Side-chain recognition of a DUF86 protein by an antibody Fv

The target was a DUF86 domain-containing protein from unclassified Candidatus Micrarchaeota, possibly one domain of a longer chain: MDEFQSTANRIRKYFEDLEEYRGLSLDEKRDYYAASMVVFSIINESLMCSELFMAKKHFGAPSTYKEMIDALAQKGIVEQGLAGRMKVLITLRNMISHEYGEIKPKDIVGLIRKIDVAREFVSALAKKY

The starting binder was an antibody Fv: VH: DVQLQESGPGLVKPSQSLSLTCSVTGYSITSGYFWNWIRQFPGNKLEWMGYINRGGNTEYNPSLKNRVSITRDTSKNQFFLKLNSVTAEDTARYYCTRSSKAIMYWGQGTLVTVSA VL: DIVMTQSQKFMSTSVGDRVSITCKASQNYLPSVAWYQQKPGQSPKLLIYSVSDRFTGVPDRFTGSGSGTDFTLTINNMKSEDLADYFCQQSIYNILTFGAGTKLELK

This is the structural model for those sequences.
């Protein structure tokens, strides 16, 4: 099994794990920590899929993930709208993880509400891989 | 150890509401998992109707629109199905289930006939 | 809009055969796929979850496979007790959908 397919399978399993946290307030710390770990893993593994795609297609090595996503959209691999939503997802993950004060359960709930963008993104990559 | 048992009327008249109870033993419905209602029509077609999760949030099959609601009584460890405005096409065997990655626990099912 | 299609409603087979039951998802959104067996008068029983993971107590002659939109339940060395209805099921966007089922019968 190649590395792209292995990464996509891990993403699918993370989405399975995430399902129990959808629609919860995440006020209990065990739920909050578990959901945070799962949702960040989905995003990070989805970006790994884009790295693997870029390497396989010899599209270069942009210095940021947002530049990588822009390159994929420019080459017609993902639609511009999906690329934009994926970049918003990256921005939200970054803001939550280190910039704007204490991370709160509502921030993770919000990220979970948007996480299916990553599923669509990986699906678009897999279709052209 | 986990058991789910459906109960409720087996005969419902058209245009009325169908109401069923799932009684759960061996696990608290607030501790984890998804608590679903699934029905099976004559001809064996299965249809997921919706769930209530451990936090009390619900999700419903869009094809049932606003006819379905799922509620619970945590003190009795029970969850409930209400289906409004029934027709003969709602005649089916109704199951309550517990799921996580898949549906691992099924009740026995209760037959509900919608007839005048 | 999320649909699972089992195109074969009936399949004729013999004891000892290798049987493959197929299911197609309408879109490739990395669906979590499960397979269920149902015998007359019984509730469905889980066989396979997460595409290929065998549920506890399920004989290893049952295997699940697939990727993208195409998924398969394979029964190696078919036995008479394997005659049943088989349903695929996907979960995506918190919505569960079932295929219409495939009835496995003797030739």
């Amino acid at each position: 099994m190649d590395e792209f397919q292995s990464t996509a399978n891990r993403i699918r399993k993370y989405f399975e794990d995430l399902e129990e946290y959808r629609g919860l307030s995440l006020d209990e710390k065990r739920d909050y920590y578990a959901a945070s770990m799962v949702v960040f893993s989905i995003i990070n593994e989805s970006l790994m899929c884009s790295e693997l795609f870029m390497a396989k297609k010899h599209f270069g090595a942009p210095s940021t993930y947002k530049e990588m996503i822009d390159a994929l959209a420019q080459k017609g691999i993902v639609e511009q709208g999906l690329a934009g939503r994926m970049k918003v997802l990256i921005t939200l993950r970054n803001m939550i993880s280190h910039e704007y004060g204490e991370i709160k359960p509502k921030d993770i709930v919000g990220l979970i509400r948007k996480i299916d963008v990553a599923r669509e993104f990986v699906s678009a990559l897999a279709k052209k891989y | 150890d986990v058991q789910l048992q459906e109960s409720g009327p087996g005969l419902v008249k058209p245009s009325q509401s169908l109401s069923l109870t799932c009684s759960v033993t061996g696990y608290s419905i607030t501790s984890g998992y998804f608590w679903n209602w699934i029905r099976q029509f004559p001809g064996n077609k299965l249809e997921w109707m919706g769930y209530i999760n451990r936090g009390g949030n619900t999700e419903y099959n869009p094809s049932l629109k606003n006819r379905v609601s799922i509620t619970r009584d945590t003190s009795k460890n029970q969850f409930f199905l209400k289906l409004n405005s029934v027709t003969a096409e709602d005649t089916a065997r109704y199951y309550c289930t517990r799921s996580s990655k898949a549906i691992m626990y099924w009740g026995q099912g209760t037959l509900v006939t919608v007839s005048a | 809009d999320i649909v699972m299609t089992q195109s074969q409603k009936f399949m004729s087979t013999s004891v000892g055969d290798r049987v493959s039951i197929t299911c197609k998802a309408s879109q490739n959104y990395l669906p979590s796929v499960a397979w269920y067996q149902q015998k007359p008068g019984q509730s469905p029983k889980l066989l396979i979850y997460s595409v290929s993971d065998r549920f506890t107590g399920v004989p290893d002659r049952f295997t699940g496979s697939g990727s993208g939109t195409d998924f398969t339940l394979t029964i190696n060395n078919m036995k008479s007790e394997d005659l049943a209805d088989y349903f695929c099921q996907q979960s995506i966007y918190n919505i569960l959908t079932f295929g219409a089922g495939t009835k496995l019968e003797l030739k």

The site was mostly helical. One stretch presented Ile11, the basic Arg12 and Lys13, and an acidic row of Glu16, Asp17, Glu19 and Glu20. A loop from Arg22 to Leu24 followed, with Asp31 nearby, and a distant helical segment supplied Asp116, Arg119, Val122 and Ser123. Binder residues carry the prefix H: or L: for the heavy or light chain and are numbered sequentially along each chain, not by an antibody scheme. Target residues have no prefix.

All structures and binding effects described here were computed, and none was measured. Each step altered the parent sequence, meaning the best design up to that point, and was compared with it.

Step 1 combined L:D53Y with L:Y93F. L:Asp53, in CDR-L2, had formed a salt bridge with Lys13, and L:Tyr93, in CDR-L3, had rested against Asp116 and Arg119. Our calculations indicated that the pair disfavored complex formation. L:Phe93 kept the old contacts, and the L:Leu30 backbone gained a hydrogen bond to Arg119, but L:Tyr53 offered Lys13 only a neutral hydrogen bond. The lost charge pairing was a plausible cost, although the missing hydroxyl at L:93 may also have mattered.

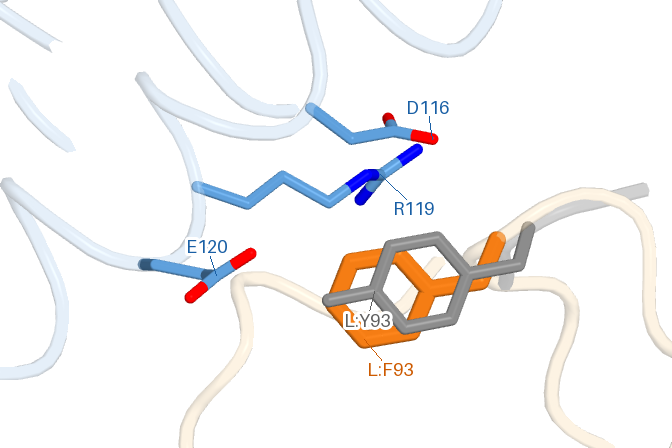
L:Y93F beside Asp116, Arg119 and Glu120, with the old side chain gray, the new one orange and target residues blue, as in all close-ups. Dashes in these pictures mark polar contacts in a single prediction; the description keeps to bonds found in a majority of the models.

Step 2 enlarged two aromatic residues through H:F34W and L:Y29W. H:Phe34, in CDR-H1, had lain against Glu19 and Glu20. L:Tyr29, in CDR-L1, had touched Arg119 and Ser123 and bonded to Arg119 through its backbone. The variant was a weaker predicted hit than the parent sequence. H:Trp34 kept both glutamate contacts, L:Trp29 traded Ser123 for Glu120, and L:Asn94 gained a hydrogen bond to Glu19. However, H:Arg54 lost its salt bridge to Glu20 and L:Leu30 left Ile11, suggesting that the larger rings displaced their neighbors.

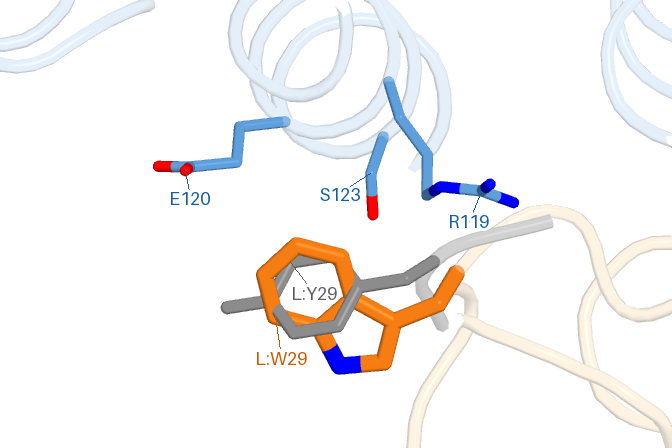
L:Y29W with Arg119, Glu120 and Ser123.

Step 3 introduced H:S31A, L:N28D, L:D53T and L:N94T. H:Ser31 had made no lasting contact, the L:Asn28 backbone had bonded to Ser123, L:Asp53 had paired with Lys13, and L:Asn94 had leaned on Arg22. With these substitutions, modelled affinity fell sharply. H:Ala31 stayed out of contact and L:Asp28 and L:Thr94 kept the old interactions, but L:Thr53 did not engage the target. The L:Pro31 backbone gained a bond to Arg12 while L:Tyr29 left Ser123. Loss of the Lys13 salt bridge was again a likely contributor.

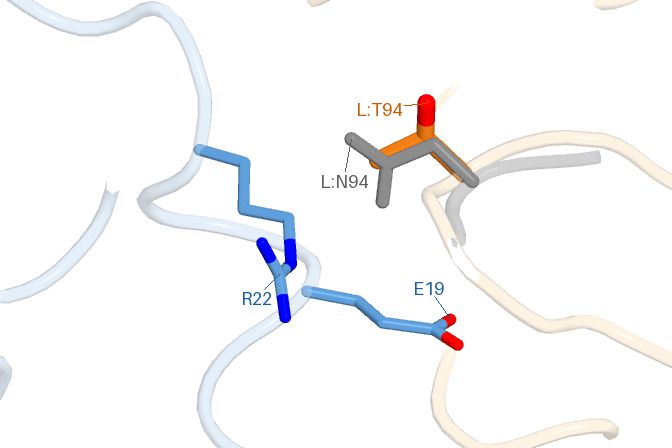
L:N94T with Glu19 and Arg22.

Step 4 made H:R54F, H:G55N, L:S50K and L:Y93K. In CDR-H2, H:Arg54 had formed salt bridges with Glu20 and Asp31, and H:Gly55 had grazed Leu24. L:Ser50 had hydrogen-bonded to Glu16 and, by its backbone, to Arg12, while L:Tyr93 had covered Asp116 and Arg119. The set appeared to leave predicted affinity much lower. No reliable binding geometry emerged, so the contacts could not explain why. Phenylalanine cannot pair with carboxylates, and the lysines may have been repelled by Arg12 and Arg119.

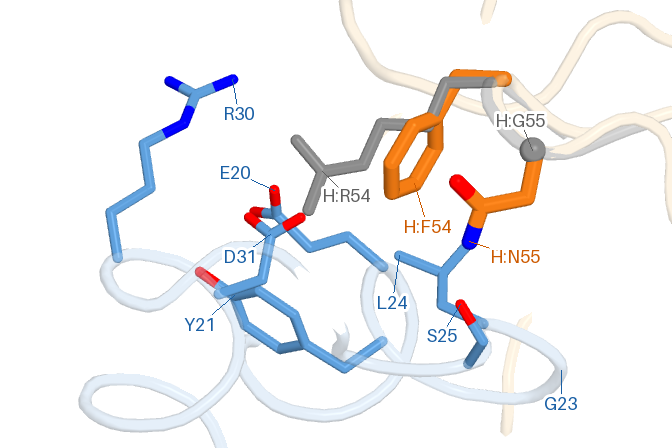
H:R54F and H:G55N overlaid on the parent's pose, with Glu20, Leu24 and Asp31.

Step 5 paired H:R54K with L:N94F, at the arginine bridging Glu20 and Asp31 and the asparagine beside Arg22. The substitutions weakened predicted binding. H:Lys54 kept the Asp31 salt bridge and lay against Leu24 but did not pair with Glu20. L:Phe94 still touched Arg22. Positive charge alone may have been insufficient at H:54, since a broad guanidinium group spans two carboxylates more readily than an amine does.

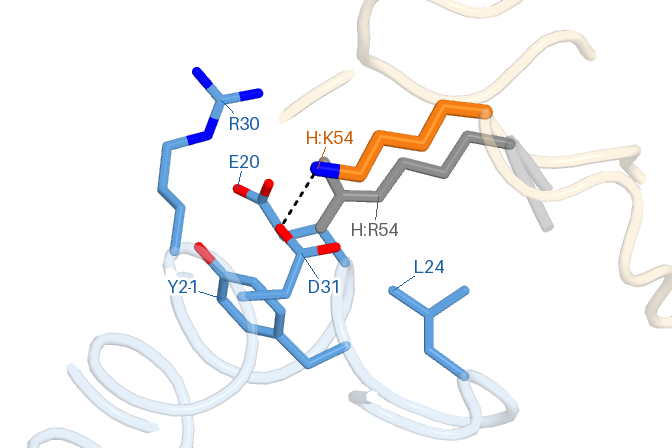
H:R54K with Glu20, Leu24 and Asp31.

Step 6 combined H:N57H and L:L30V. H:Asn57, in CDR-H2, had sat against Gly23 and hydrogen-bonded to its backbone. L:Leu30, in CDR-L1, had nestled among Ile11, Arg12 and Val122. Calculations indicated that the pair strongly disfavored complex formation. The variant could not be placed on the target with confidence. Valine may have been too short to reach the nonpolar patch, but an effect of the histidine could not be excluded.

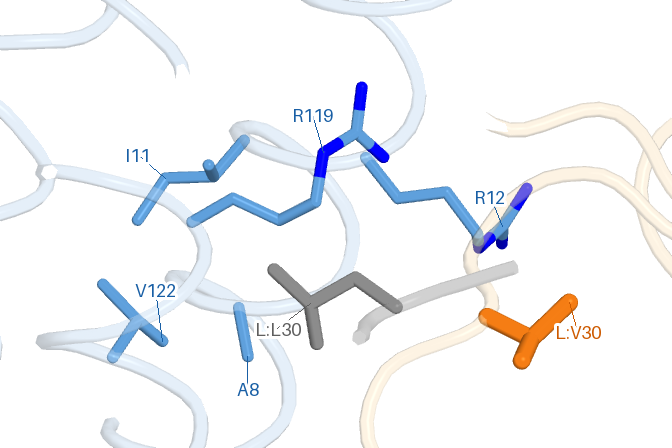
L:L30V overlaid on the parent's pose, with Ile11, Arg12 and Val122.

Step 7 made H:R54V and L:N94Y, again replacing the partner of Glu20 and Asp31 and the neighbor of Arg22. This binder was a much weaker hit than the parent sequence in the predictions. H:Val54 only brushed Leu24, L:Tyr94 stayed against Arg22, and the salt bridge from L:Asp53 to Lys13 also disappeared. A short hydrocarbon side chain probably left the acidic pair without compensation.

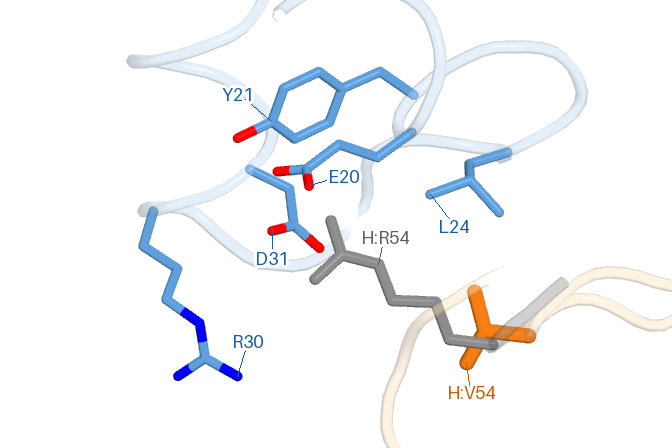
H:R54V with Glu20, Leu24 and Asp31.

Step 8 introduced H:N57L and L:L30Q, at the asparagine bonded to Gly23 and the leucine seated against Ile11, Arg12 and Val122. Where these were made, computed affinity dropped steeply. H:Leu57 touched Gly23 without a hydrogen bond. L:Gln30 merely skimmed Ala8, Arg12, Ser123 and Ala126, and L:Tyr29 lost its hold on Arg119 and Ser123. A polar amide seemed ill suited to the nonpolar patch, and its withdrawal may have loosened the loop.

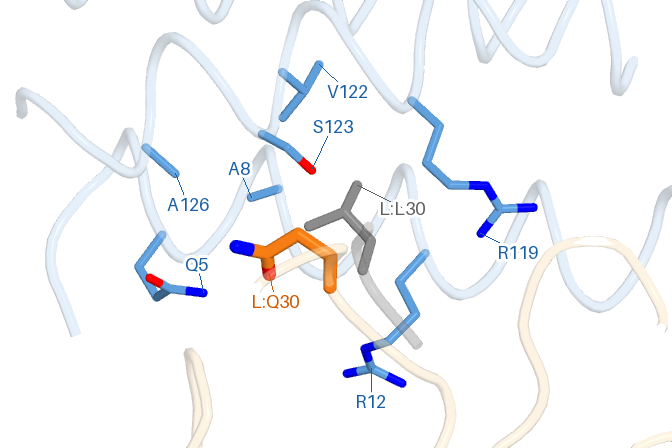
L:L30Q with Ala8, Arg12, Val122, Ser123 and Ala126.

Step 9 replaced two asparagines through H:N57K and L:N94G. The first had bonded to the Gly23 backbone and the second had rested on Arg22. The pair seemed to leave predicted affinity higher, and the variant became the parent sequence. H:Lys57 touched Gly23 without the hydrogen bond, L:Gly94 lightly met Glu19, and the L:Leu30 backbone bonded to Arg119. That bond had also appeared in step 1, so it was no sufficient explanation. Added positive charge near an acidic surface, or a less crowded CDR-L3, may have helped.

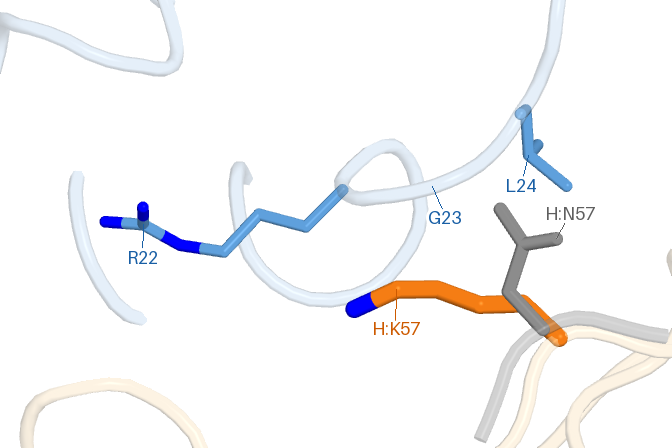
H:N57K with Arg22, Gly23 and Leu24.

Step 10 made L:L30I and L:Y93R. In the new parent sequence, L:Leu30 had contacted Ile11 and Val122 besides bonding to Arg119, and L:Tyr93 had still covered Asp116 and Arg119. The substitutions weakened modelled binding. L:Ile30 touched Arg12 and Val122 but lost Ile11 and the Arg119 bond, while L:Arg93 kept only Asp116. The backbone bond to Arg12 shifted from L:Ser50 to L:Pro31. Leucine's shape may therefore have mattered as well as its hydrophobicity, and the new arginine may have avoided Arg119.

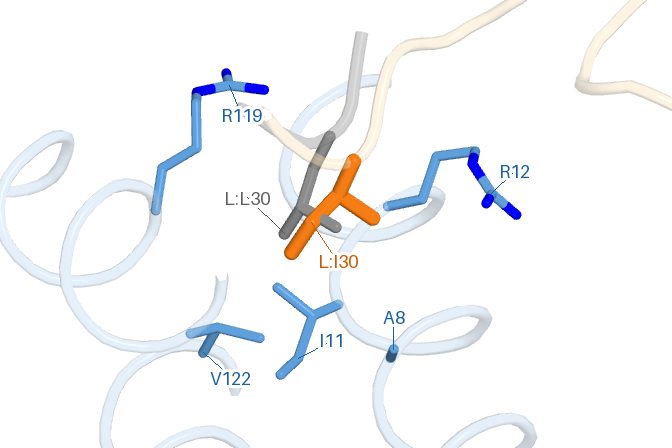
L:L30I with Ile11, Arg12, Arg119 and Val122.

Step 11 combined H:R54Y, L:L30G, L:S32T and L:Y93F. H:Arg54 had bridged Glu20 and Asp31, L:Leu30 had occupied the Ile11 and Val122 patch, L:Ser32 had hydrogen-bonded to Glu16, and L:Tyr93 had met Asp116 and Arg119. Our calculations showed complex formation to be heavily disfavored. No dependable arrangement of the complex was found. Removing a charged anchor and a nonpolar one together was a likely cause, though the four effects could not be separated.

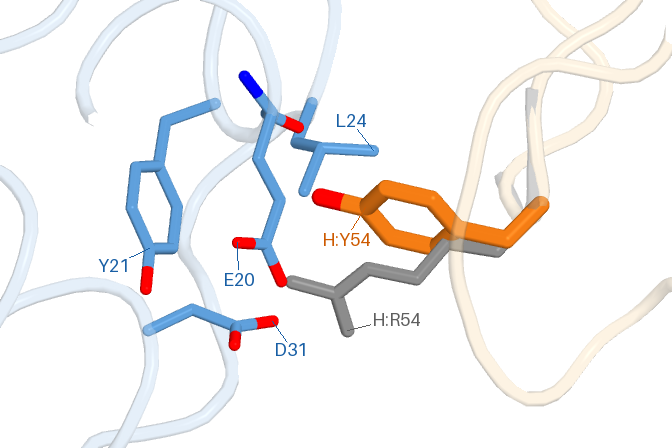
H:R54Y overlaid on the parent's pose, with Glu20, Leu24 and Asp31.

Step 12 paired H:R54H with L:P31V. The arginine had held Glu20 and Asp31, whereas the CDR-L1 proline had only grazed Arg12. The result was a far weaker predicted hit. L:Val31 remained peripheral, and H:His54 made only glancing contact with Glu20, Leu24 and Asp31. H:Asn53 lost a hydrogen bond to the Arg22 backbone, and L:Tyr93 shifted from Arg119 to Arg22. Histidine, shorter and mostly neutral, was probably unable to stand in for arginine.

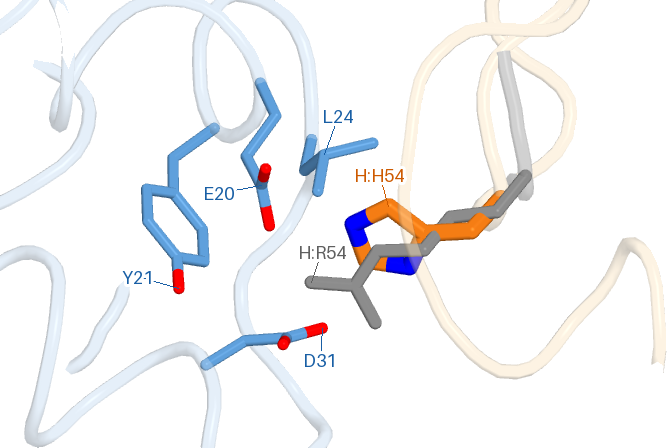
H:R54H with Glu20, Leu24 and Asp31.

Step 13 introduced H:S99R, H:S100R and H:K101R in CDR-H3, together with L:Y93N. Neither serine had engaged the target steadily, H:Lys101 had paired with Asp17, and L:Tyr93 had lain against Asp116 and Arg119. With these substitutions, predicted affinity climbed, and all four were carried forward. H:Arg99 formed a salt bridge with Glu19, H:Arg101 kept the one with Asp17, and H:Arg100 found no stable partner. L:Asn93 hydrogen-bonded to Arg22, Asp116 and Arg119, and L:Ser91 to Glu19, although H:Asn53 released Arg22 and the L:Tyr29 contact with Arg119 lessened. The gain plausibly came from matching the acidic row with arginines and from an amide able to both donate and accept hydrogen bonds.

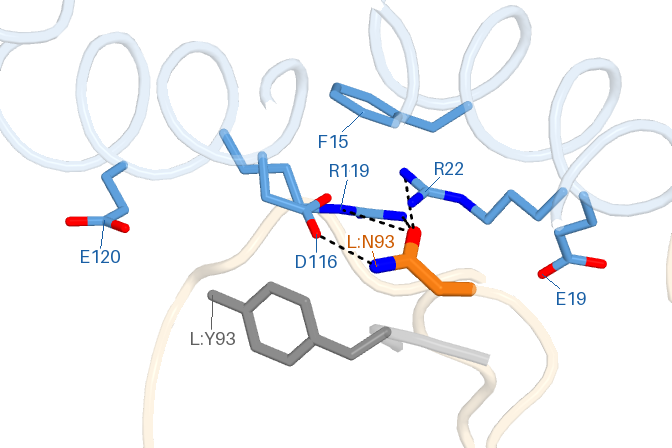
L:Y93N with Glu19, Arg22, Asp116 and Arg119.

Step 14 made L:L30Y and L:N93G. L:Leu30 had contacted Ile11, Arg12 and Val122 and bonded to Arg119, and L:Asn93 had linked Arg22, Asp116 and Arg119. The pair appeared to leave computed affinity far lower. L:Tyr30 lay against Ala8 and Ala126 instead, as though too large for the leucine's seat. L:Gly93 had no side chain to sustain the polar network and only brushed Glu19, to which the L:Gly94 backbone lost a hydrogen bond. Either disruption could have been costly.

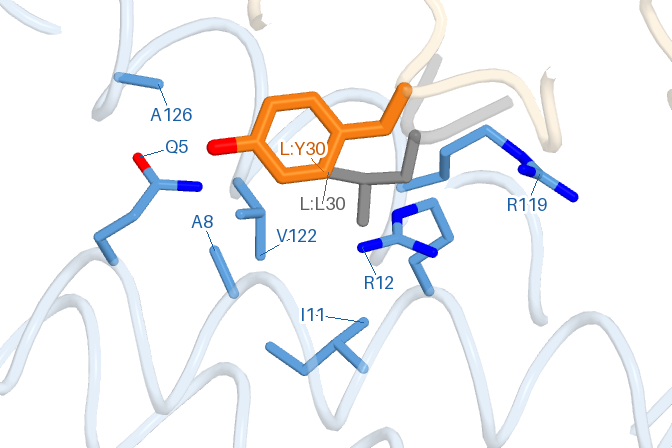
L:L30Y with Ala8, Ile11, Val122 and Ala126.

Step 15 combined L:L30F, L:S32R, L:S50G and L:D53E. L:Leu30 had filled the nonpolar patch, both serines had hydrogen-bonded to Glu16, L:Ser50 had also bonded to Arg12, and L:Asp53 had paired with Lys13. The substitutions greatly weakened predicted binding. The modelled placement was too uncertain to yield contacts. Added bulk in CDR-L1 and the loss of both hydroxyls facing Glu16 were possible causes.

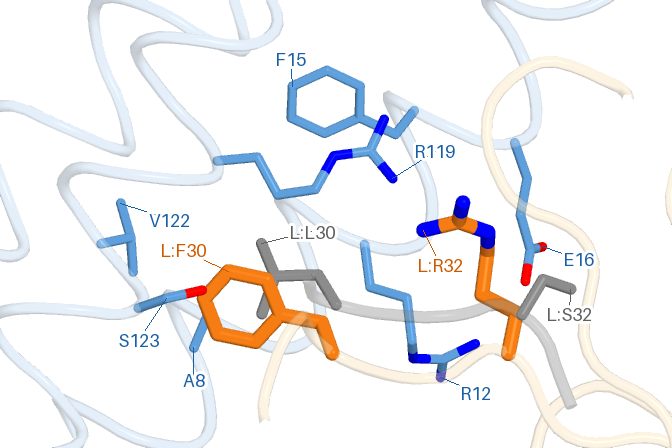
L:L30F and L:S32R with Arg12, Glu16 and Val122.

Step 16 made H:F34W and H:N53K. H:Phe34 had lain against Glu19 and Glu20, and H:Asn53 had lightly touched Arg22 and Leu24. Calculations indicated that the pair strongly disfavored complex formation. H:Trp34 kept the glutamate contacts, H:Lys53 bonded to the Arg22 backbone, and the L:Asn93 backbone bonded to Glu19. Yet H:Arg54 came close to the like-charged Arg30, and L:Leu30 left Ile11, as it had with the same tryptophan in step 2. The larger ring may have shifted the Fv, with charge repulsion adding to the cost.

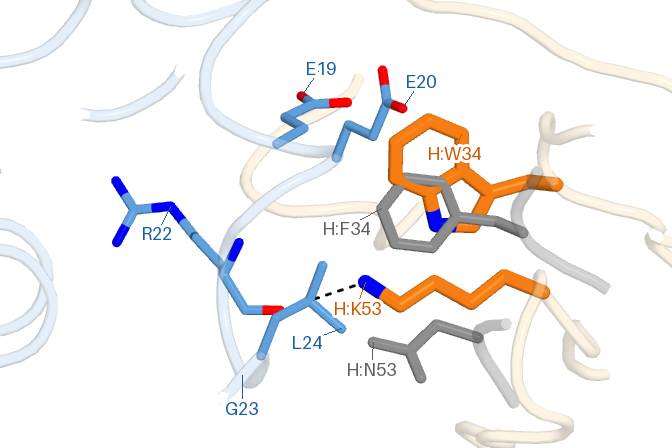
H:N53K and H:F34W with Glu19, Glu20 and Arg22.

Step 17 paired H:F34L with L:P31L, replacing the ring against Glu19 and Glu20 and the proline at the edge of Arg12. This binder was a stronger predicted hit than the parent sequence, and both substitutions were kept. H:Leu34 retained only Glu19, and L:Leu31 still just grazed Arg12. H:Arg100 now lay against Glu20, H:Arg101 closed in on Asp17, and H:Asn53 regained the Arg22 backbone, while L:Asn28 lost its bond to Ser123. The smaller residue at H:34 may have made room for CDR-H3, although replacing the proline could also have contributed.

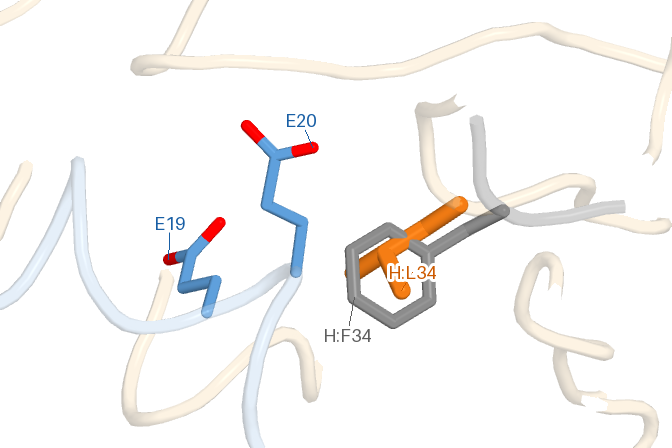
H:F34L with Glu19 and Glu20.

This variant was the best overall, with a confidently modelled interface and much better predicted binding than the starting Fv. It carried H:F34L, H:N57K, H:S99R, H:S100R, H:K101R, L:P31L, L:Y93N and L:N94G: VH: DVQLQESGPGLVKPSQSLSLTCSVTGYSITSGYLWNWIRQFPGNKLEWMGYINRGGKTEYNPSLKNRVSITRDTSKNQFFLKLNSVTAEDTARYYCTRRRRAIMYWGQGTLVTVSA VL: DIVMTQSQKFMSTSVGDRVSITCKASQNYLLSVAWYQQKPGQSPKLLIYSVSDRFTGVPDRFTGSGSGTDFTLTINNMKSEDLADYFCQQSINGILTFGAGTKLELK

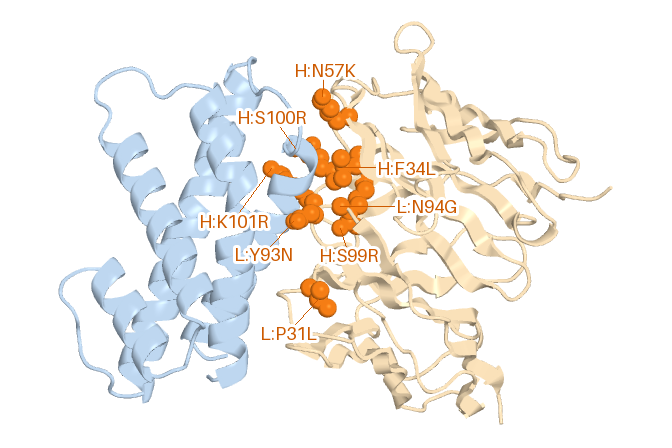
The whole final complex, with the target pale blue, the binder pale orange and side chains that differ from the start as orange spheres.

For this target, the predictions favored a basic heavy chain facing the acidic surface. H:Arg54 bridged Glu20 and Asp31, and in the final model H:Arg99, H:Arg100 and H:Arg101 paired with Glu19, Glu20 and Asp17, respectively. On the light chain they favored leucine at L:30 against Ile11 and Val122, small hydroxyl side chains at L:32 and L:50 for Glu16, a carboxylate at L:53 for Lys13, and an amide at L:93 among Arg22, Asp116 and Arg119. Leucine at H:34, lysine at H:57 and glycine at L:94 also belonged to favored combinations.

The predictions argued against replacing H:Arg54 or L:Leu30, even with close relatives, and against neutralizing L:53, placing tryptophan at H:34, or bringing positive charge near the target's own arginines. Because every substitution was made alongside others, these preferences remained inferences from recurring patterns.